# Design review: a nanobody against an IS200/IS605 family transposase

The target was an IS200/IS605 family transposase from Spirochaetales, one of the enzymes that move mobile DNA elements; the stretch modelled may be a single domain of it. The binder was a nanobody, a single antibody domain that reaches its target mainly through three loops, CDR1 to CDR3. Residues are numbered sequentially along each chain as shown, not by an antibody scheme.

Target sequence: MASEKNLNRYSAAHAVYNLHYHIVFCPKYRRPVLETLESELRELFEQKAKELNVKIEAMEIMPDHVHLVVLASPAITPQLIVNQMKGYTSHVLRERHDWLRSRLPTLWTRSYYIGSAGVVSQETIMKYIENQKNV

Starting design: QVQLQESGGGLEQPGGSLRLSCATSGVDFKNSYTGWYRQAPGKQRELVATFTPDGSKYYADFVEGRFTISRDNAKNTVYLQMNGLRPEDTAVYYCHARVRVEGSPFYPRYWGQGTQVTVSS

Folding the sequences together gives this model.
Amino acid sequence: MASEKNLNRYSAAHAVYNLHYHIVFCPKYRRPVLETLESELRELFEQKAKELNVKIEAMEIMPDHVHLVVLASPAITPQLIVNQMKGYTSHVLRERHDWLRSRLPTLWTRSYYIGSAGVVSQETIMKYIENQKNV
Amino acid sequence: QVQLQESGGGLEQPGGSLRLSCATSGVDFKNSYTGWYRQAPGKQRELVATFTPDGSKYYADFVEGRFTISRDNAKNTVYLQMNGLRPEDTAVYYCHARVRVEGSPFYPRYWGQGTQVTVSS
């Protein structure tokens, strides 16, 4: 009896896919400025994810970097996802917070890290985040 | 298990000094963010100073060069030297750590119990 692996599979008009991206990017100069922006950043990333039709499966906002795990169809490139996430949050937060404009020439660096996330790693990440709510 | 225990708070006059200590266990400084937050009555908790894992230091703007964060790896202790104290520095000061879980890119938060710093004129 062969068991089918429970790989989360998704579909679009022309594809069946299971694409989970592990995305990391940093504020300009890796300045640890994100701590006070965390709740706003979470909202803005979720808003943009909905607009792009991607799902954020996990989100960790550290003082000096953002760590997203996203599910996306092959119809949208990781480059576009990252550019949209960075551009939107930089625009909105710099408009809301004068100190961001005065301290930094832009919110984020140009670069980002991207890699695939394994199924076990994703479950561990999501479970771990869930467990932190009650700590 | 991560544990953080602060000490060194107290009453001081404006212009005075205090040194806060945070004894840590379960924290590998090279893989963790460690530092200090404060919370004044009726205000939100705010970052004072932190180490990043690579040993870089960050200070909130209100510190204005008056406080120095340091650590002693052999004693597993993080310090905050507070000089030039002002009445507005009155708050509960919390040791804080974000400690990476092995095999995971995430850093759960840990807090100490807090130590009161009072600066009265």
């Amino acid at each position: 009896m062969a068991s089918e692996k429970n790989l989360n599979r998704y579909s679009a008009a022309h594809a069946v896919y299971n694409l989970h991206y592990h995305i990391v990017f940093c504020p300009k100069y890796r300045r640890p400025v994100l701590e006070t922006l965390e709740s706003e950043l979470r909202e803005l990333f979720e808003q943009k994810a909905k607009e792009l039709n991607v799902k954020i499966e996990a989100m960790e906002i550290m003082p000096d970097h953002v760590h997203l795990v996203v599910l996306a169809s092959p119809a949208i490139t990781p480059q576009l996802i990252v550019n949209q996430m960075k551009g939107y949050t930089s625009h909105v937060l710099r408009e809301r917070h004068d100190w961001l404009r005065s301290r930094l020439p832009t919110l984020w660096t140009r670069s980002y890290y991207i890699g695939s996330a394994g199924v076990v790693s994703q479950e561990t990440i999501m479970k771990y985040i869930e467990n932190q709510k009650n700590v | 298990q991560v544990q953080l225990q602060e000490s060194g708070g107290g009453l001081e006059q404006p212009g005075g000094s205090l040194r806060l200590s945070c004894a840590t266990s379960g924290v590998d400084f090279k893989n963790s963010y460690t530092g200090w937050y404060r919370q004044a009555p009726g205000k939100q908790r705010e970052l004072v100073a932190t180490f990043t894992p690579d040993g870089s230091k960050y200070y909130a703007d209100f510190v204005e060069g008056r406080f120095t964060i340091s650590r002693d790896n052999a004693k597993n202790t993080v310090y905050l030297q507070m000089n030039g104290l002002r009445p507005e520095d009155t708050a509960v000061y919390y040791c804080h750590a974000r400690v990476r879980v092995e095999g995971s890119p995430f850093y759960p938060r840990y807090w100490g119990q807090g130590t009161q710093v009072t600066v009265s004129s």

Every structure and every binding outcome below was computed from modelled complexes of target and binder; nothing was measured.

In its starting pose, the nanobody sat across a target strand running from A58 to M62, the loop that follows it (P63 and D64), and a neighbouring helix carrying E35 and E38. From CDR1, binder Y33 lay against target M62, P63 and D64 and hydrogen-bonded to D64 and H65. CDR3 supplied much of the rest. Binder R98 paired with target E60, R109 paired with E35 and E38, P105 touched H67, F106 covered A58 and E60, and Y107 lay on M62 while its backbone bonded to E60. At the other edge, binder D54 and Y58 in CDR2 met target R30 and P32, and the framework residues Y37 and D61 met E35 and R103.

The target surface was therefore mixed: acidic side chains on the strand and helix, basic ones at the rim, and nonpolar patches between them. Each variant below was judged against the template, meaning the best design up to that point.

## 1. Y33K

The first change replaced the CDR1 tyrosine at position 33 with lysine. In the template, Y33 lay on target M62, P63 and D64 and hydrogen-bonded to D64 and H65, so its ring and its hydroxyl were both in use.

Predicted binding was greatly reduced, and the template stayed as it was. The model could no longer place the binder with confidence, so no contacts for K33 can be relied on. Lysine could in principle attract D64, but it has no aromatic ring to cover M62 and P63, which probably matters more here.

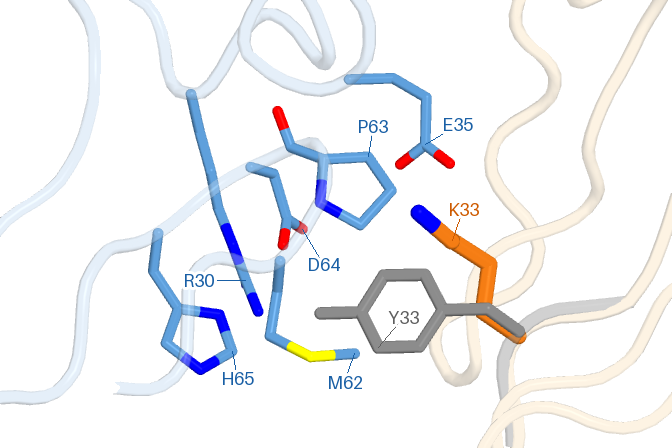
Close-up of Y33K near target residues R30, E35, M62, P63, D64 and H65, with the old side chain in gray, the new one in orange and the target in blue. Only one of the repeated predictions is pictured each time, with dashes for its possible hydrogen bonds; some don't hold up in repeat predictions, and the text doesn't count them.

## 2. Y110F

Y110 sits near the end of CDR3, and in the template it made no lasting contact with the target. Changing it to phenylalanine removed only the hydroxyl and kept the ring.

The calculation put this variant level with the template, which was retained. F110 did not reach the target either. A small change at a residue facing away from the interface would be expected to matter little.

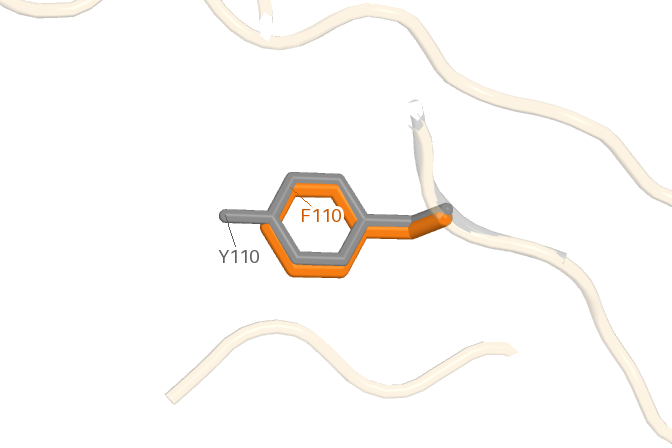
Close-up of Y110F, where no target residue is close enough to be drawn.

## 3. V101F

V101 lies in the middle of CDR3. Its side chain had no steady partner on the target, and the change to phenylalanine offered a much larger nonpolar group at the same place.

Predicted binding was unchanged, and the template was kept. F101 found no steady contact of its own. Extra nonpolar surface probably brings little when there is no target surface within its reach.

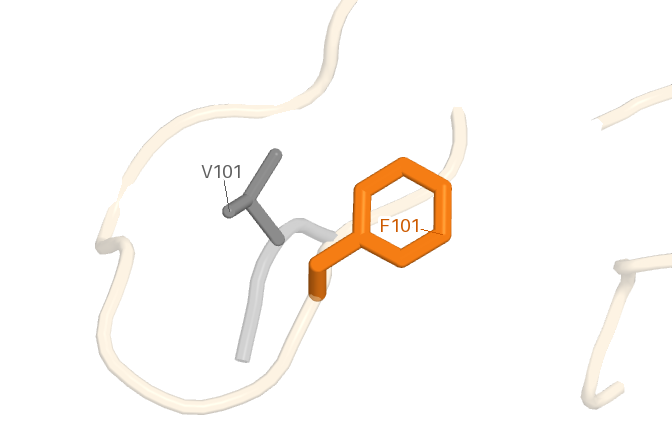
Close-up of V101F, where no target residue is close enough to be drawn.

## 4. P108I

P108, between Y107 and R109 in CDR3, only grazed target E60. Isoleucine is also nonpolar, but it lacks the ring that makes proline rigid.

The modelled interaction was neither stronger nor weaker, so the change was not carried forward. I108 had no steady contact. Around it, binder R98 paired with target E35 instead of E60, while R109 lost its pairing with E35 and came close to the like-charged R42. The acidic residues E35 and E60 may be near enough to substitute for each other as partners, which would fit a rearrangement with no net effect.

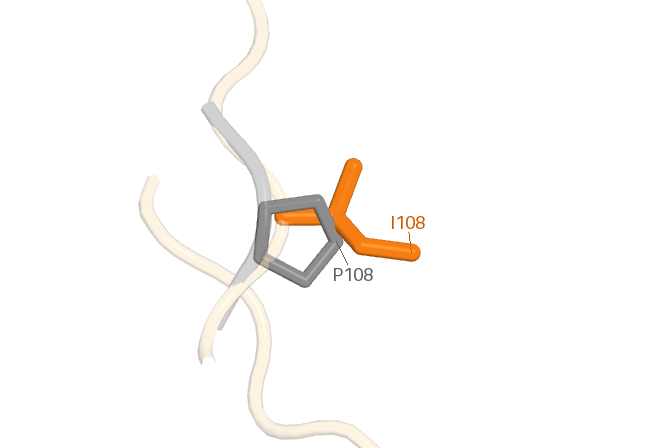
Close-up of P108I, where no target residue is close enough to be drawn.

## 5. Y33S

Position 33 was changed again, this time to serine. The template still had Y33 lying on target M62, P63 and D64 and bonding to D64 and H65. Serine keeps a hydroxyl but is far smaller and has no ring.

This was a much poorer predicted binder, and the template was unchanged. Once more the complex could not be modelled with confidence. Lysine and serine differ in size and charge, but both lack the aromatic ring, so the ring is the likeliest common loss. A hydroxyl on a short side chain was evidently not enough in the model.

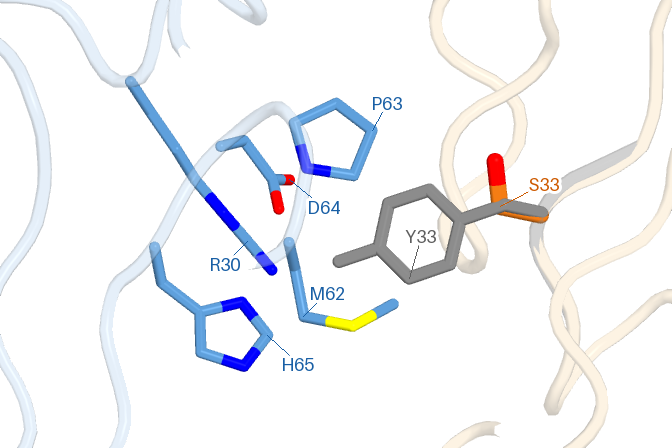
Close-up of Y33S near target residues R30, M62, P63, D64 and H65.

## 6. R109G

R109, late in CDR3, formed salt bridges with target E35 and E38 on the helix. Glycine removed the whole side chain, and the charge with it.

Despite that, predicted binding was unchanged, and the template kept its arginine. G109 made no steady contact. The contacts do not explain why losing the salt bridges cost so little; one possibility is that they were exposed to water and added little in this pose.

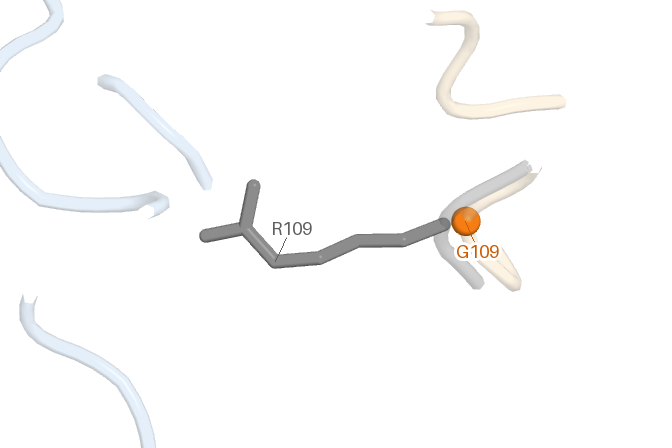
Close-up of R109G, where no target residue is close enough to be drawn.

## 7. R98S

At the start of CDR3, R98 paired with target E60 and lay along M62. Serine is short and uncharged, so it could offer neither the charge nor the length.

The variant was disfavored by the calculation, and R98 remained in the template. The model gave no dependable placement for S98. The likely reason is the loss of a long, positively charged side chain beside acidic residues.

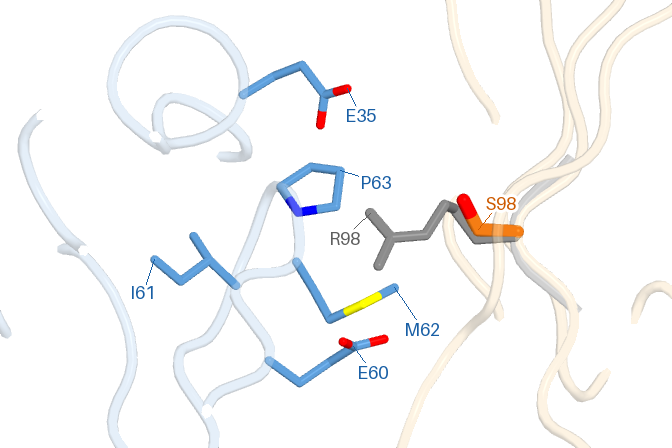
Close-up of R98S near target residues E35, E60, I61, M62 and P63.

## 8. R98K

The same arginine, paired with target E60 and resting on M62, was next changed to lysine. This kept the positive charge and much of the length but exchanged arginine's broad, flat end for a slimmer one.

This variant was a better predicted binder than the template and replaced it, so K98 was carried forward. The pose shifted. K98 paired with E35 and still lay on M62, binder Y107 gained contact with H65, and R109 exchanged E35 for E60 while keeping E38 and coming near the like-charged R42. Lysine may simply fit better beside E35 and M62, but with so much moving together, no single contact can be credited.

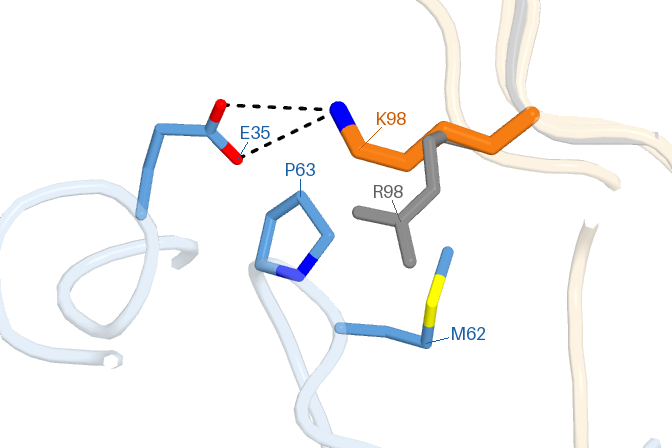
Close-up of R98K near target residues E35, M62 and P63.

## 9. S56N

In CDR2 of the new template, S56 hydrogen-bonded to target R30 and K133. Asparagine is also polar and uncharged, but larger.

Predicted binding held level, and the template kept S56. N56 retained the hydrogen bond to K133 and lay against it, but no longer bonded to R30. One polar contact was probably traded for another of similar worth.

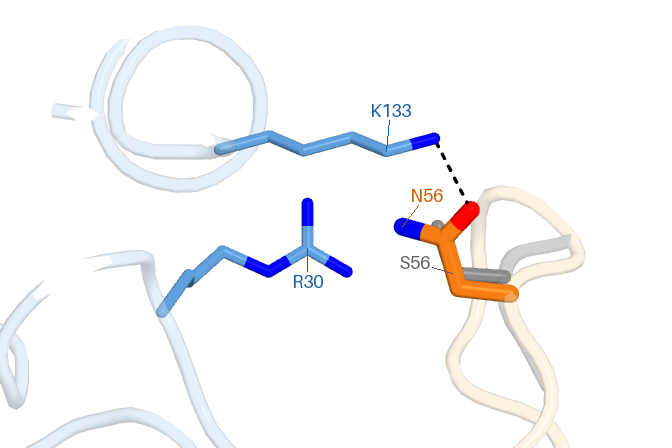
Close-up of S56N near target residues R30 and K133.

## 10. Y107R

In the template, the CDR3 residue Y107 lay on target M62 and H65, and its backbone hydrogen-bonded to E60. Arginine put a flexible positive charge where the aromatic ring had been.

The modelled interaction became much weaker, and the change was dropped. The binder could not be placed confidently, so the fate of each contact is unknown. Losing the ring that covered M62 and H65 is a plausible cause; the nearby acidic E60 did not make arginine a good substitute.

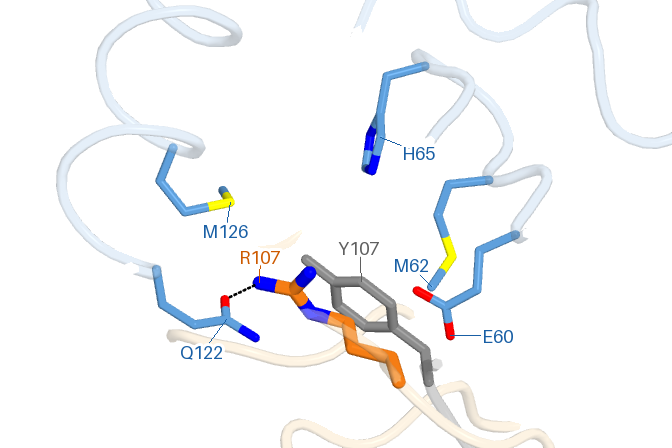
Close-up of Y107R near target residues E60, M62, H65, Q122 and M126.

## 11. T52Y

T52, in CDR2, hydrogen-bonded to target R30. Tyrosine brought a large aromatic ring to a site that had held a small polar side chain.

The variant was expected to be a weaker binder, and T52 stayed. Y52 did lie against P32 and P63, and binder R109 gained a hydrogen bond to the backbone of I61. The bond from position 52 to R30 was gone, but the contacts as a whole do not clearly explain the drop. Crowding by the bulky ring is possible.

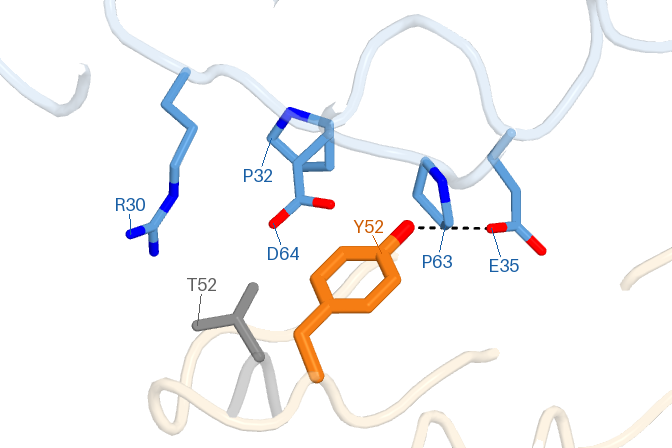
Close-up of T52Y near target residues R30, P32, E35, P63 and D64.

## 12. F106S

F106, near the tip of CDR3, covered target A58 and E60 on the strand. Serine replaced its large aromatic ring with a small polar group.

Predicted binding was reduced, and the template kept F106. S106 made only slight contact with E60. The neighbouring Y107 lost its backbone hydrogen bond to E60, although P105 gained contact with V69. Serine is probably too small to cover the strand as phenylalanine did.

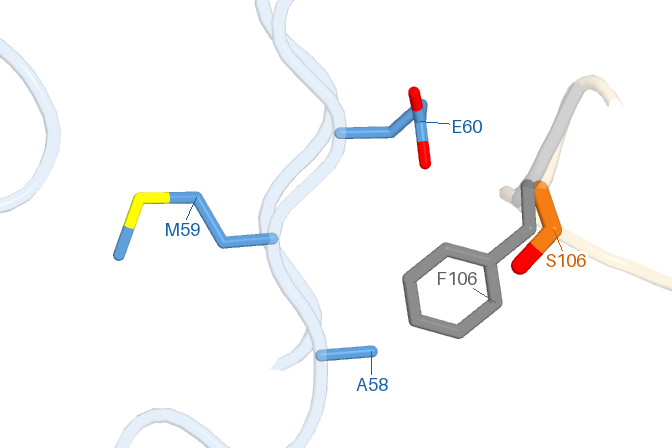
Close-up of F106S near target residues A58, M59 and E60.

## 13. R109E

In the current template, R109 paired with target E38 and E60, with the like-charged R42 nearby. Glutamate reversed the charge at this position.

The calculation disfavored the change, and arginine was retained. E109 had no steady contact with the target. Binder K98 gained a hydrogen bond to the backbone of I61 and F106 gained contact with H67, while Y107 lost H65. A negative side chain beside E38 and E60 would be expected to be repelled, which may be why reversing the charge fared worse here than removing it had in the earlier template.

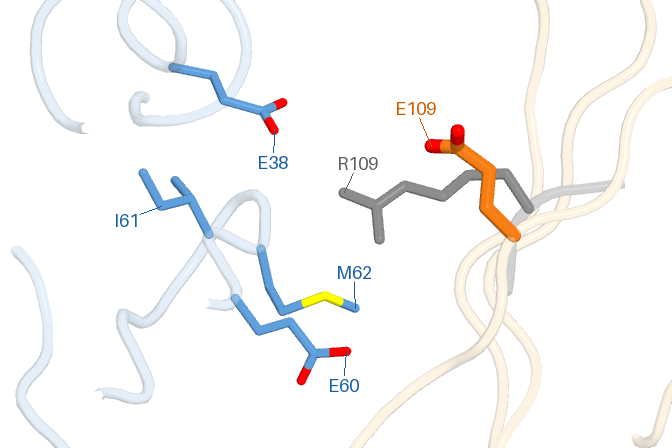
Close-up of R109E near target residues E38, E60, I61 and M62.

## 14. Y58F

Y58, in CDR2, lay against target P32. Phenylalanine kept the ring and removed the hydroxyl, leaving the side chain less polar.

Predicted binding was improved, and F58 joined K98 in the template. The new ring touched P32, V33, T36 and W99, and binder T50 gained a hydrogen bond to E35. A fully nonpolar ring probably suits the patch formed by P32, V33 and W99, where a hydroxyl would need a polar partner.

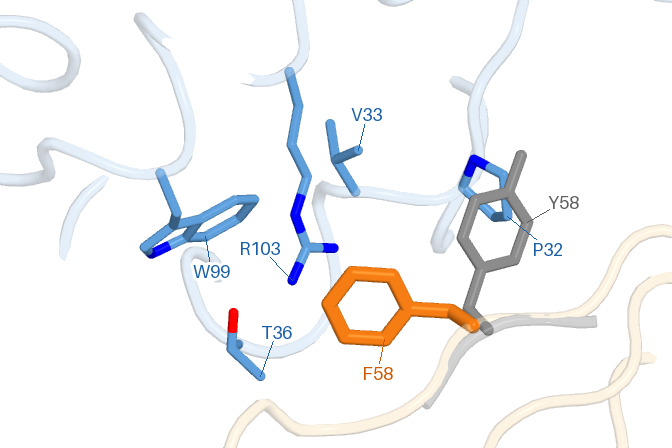
Close-up of Y58F near target residues P32, V33, T36, W99 and R103.

## 15. P105I

P105, beside F106 in CDR3, touched target H67. Isoleucine offered a larger and more flexible nonpolar side chain.

The modelled interaction became stronger, and I105 was carried forward with K98 and F58. I105 reached A58 and E60 as well as H67, and binder R100 gained a hydrogen bond to Q122. The likely reason is better nonpolar cover of the strand, though the new R100 contact may also have contributed.

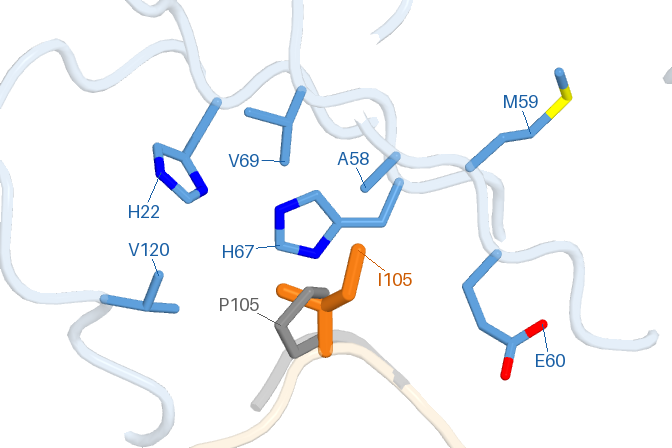
Close-up of P105I near target residues H22, A58, M59, E60, H67, V69 and V120.

## 16. S56N, on the updated template

The serine-to-asparagine change at position 56 was tried again. In this template, S56 lay against target P32 rather than bonding to R30 and K133.

Once more the outcome matched the template, and S56 stayed. N56 also lay against P32. Elsewhere, binder D54 lost its contact with R30 and its salt bridge with K133, while Y59 gained a backbone hydrogen bond to R103 and D61 gained contact with W99. These gains and losses may have roughly cancelled.

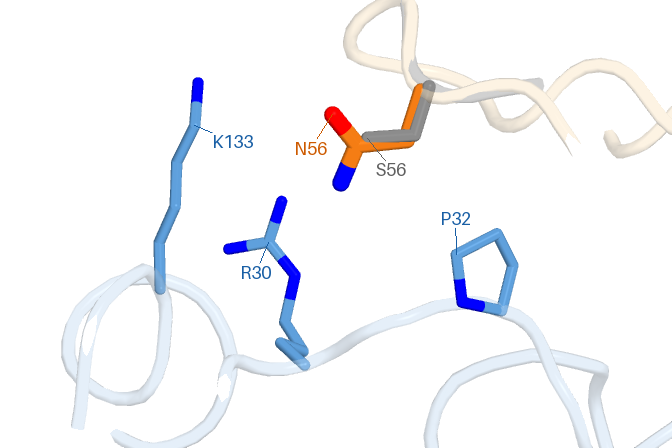
Close-up of S56N near target residues R30, P32 and K133.

## 17. Y107R, on the updated template

Arginine was also tried again at position 107. As before, Y107 lay on target M62 and H65, with its backbone bonded to E60.

It was again a poorer predicted binder, though by a smaller margin than on the earlier template, and Y107 was kept. This time the complex could be modelled. R107 kept the backbone bond to E60 and the contact with M62 but lost H65. Binder T50 and D54 lost contact with E35 and R30, and V101 lost a backbone hydrogen bond to Q122. The missing aromatic contact with H65 is a likely part of the cause.

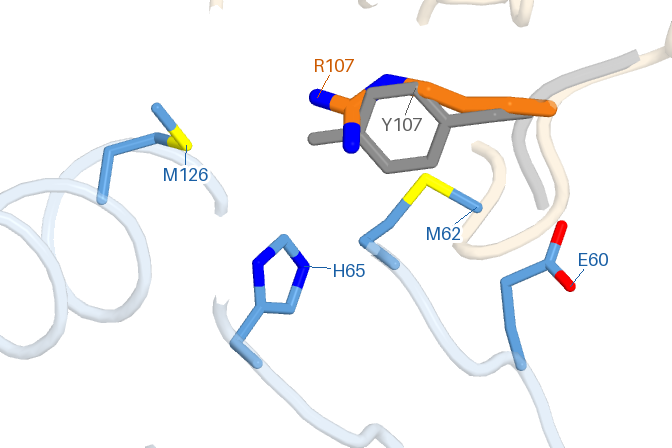
Close-up of Y107R near target residues E60, M62, H65 and M126.

## The best design

The best design was the template that entered the last comparison: the starting nanobody with R98K, Y58F and P105I. Its predicted binding was far better than that of the start, and its interface was modelled with confidence.

Final design: QVQLQESGGGLEQPGGSLRLSCATSGVDFKNSYTGWYRQAPGKQRELVATFTPDGSKFYADFVEGRFTISRDNAKNTVYLQMNGLRPEDTAVYYCHAKVRVEGSIFYPRYWGQGTQVTVSS

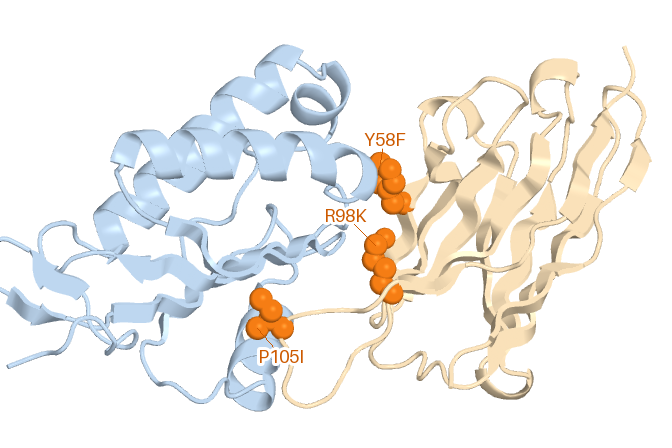
The whole final complex, with the target in pale blue, the binder in pale orange and the side chains that differ from the start as orange spheres.

## What this target wants from a binder

The predictions favor an aromatic residue at binder position 33, set against target M62, P63 and D64. Tyrosine was the only one modelled there; lysine and serine both failed badly. They also favor tyrosine at 107, beside M62 and H65, since arginine was disfavored in both templates. At 106, phenylalanine covered A58 and E60 where serine could not.

Position 98 wants a long, positively charged side chain near E35, E60 and M62. Lysine was preferred to arginine, and serine was disfavored. Position 109 is subtler: glycine was tolerated in the starting design, whereas glutamate was disfavored after R98K. The safe reading is to avoid a negative charge near E38 and E60, not that arginine is essential.

Nonpolar side chains suit two further places: phenylalanine at 58, against P32, V33 and W99, and isoleucine at 105, against A58, E60 and H67. Bulk is not welcome everywhere, since tyrosine at 52 was disfavored even though it touched P32 and P63.

Position 56 accepted serine or asparagine alike. Single changes at 101, 108 and 110 made no difference in the starting design, but they were not retested later, when the backbone at 101 had come to bond with Q122. For the next design, the predictions favor keeping the aromatic residues at 33, 106 and 107 and the positive charge at 98, and improving nonpolar fit where the target offers a surface to meet it.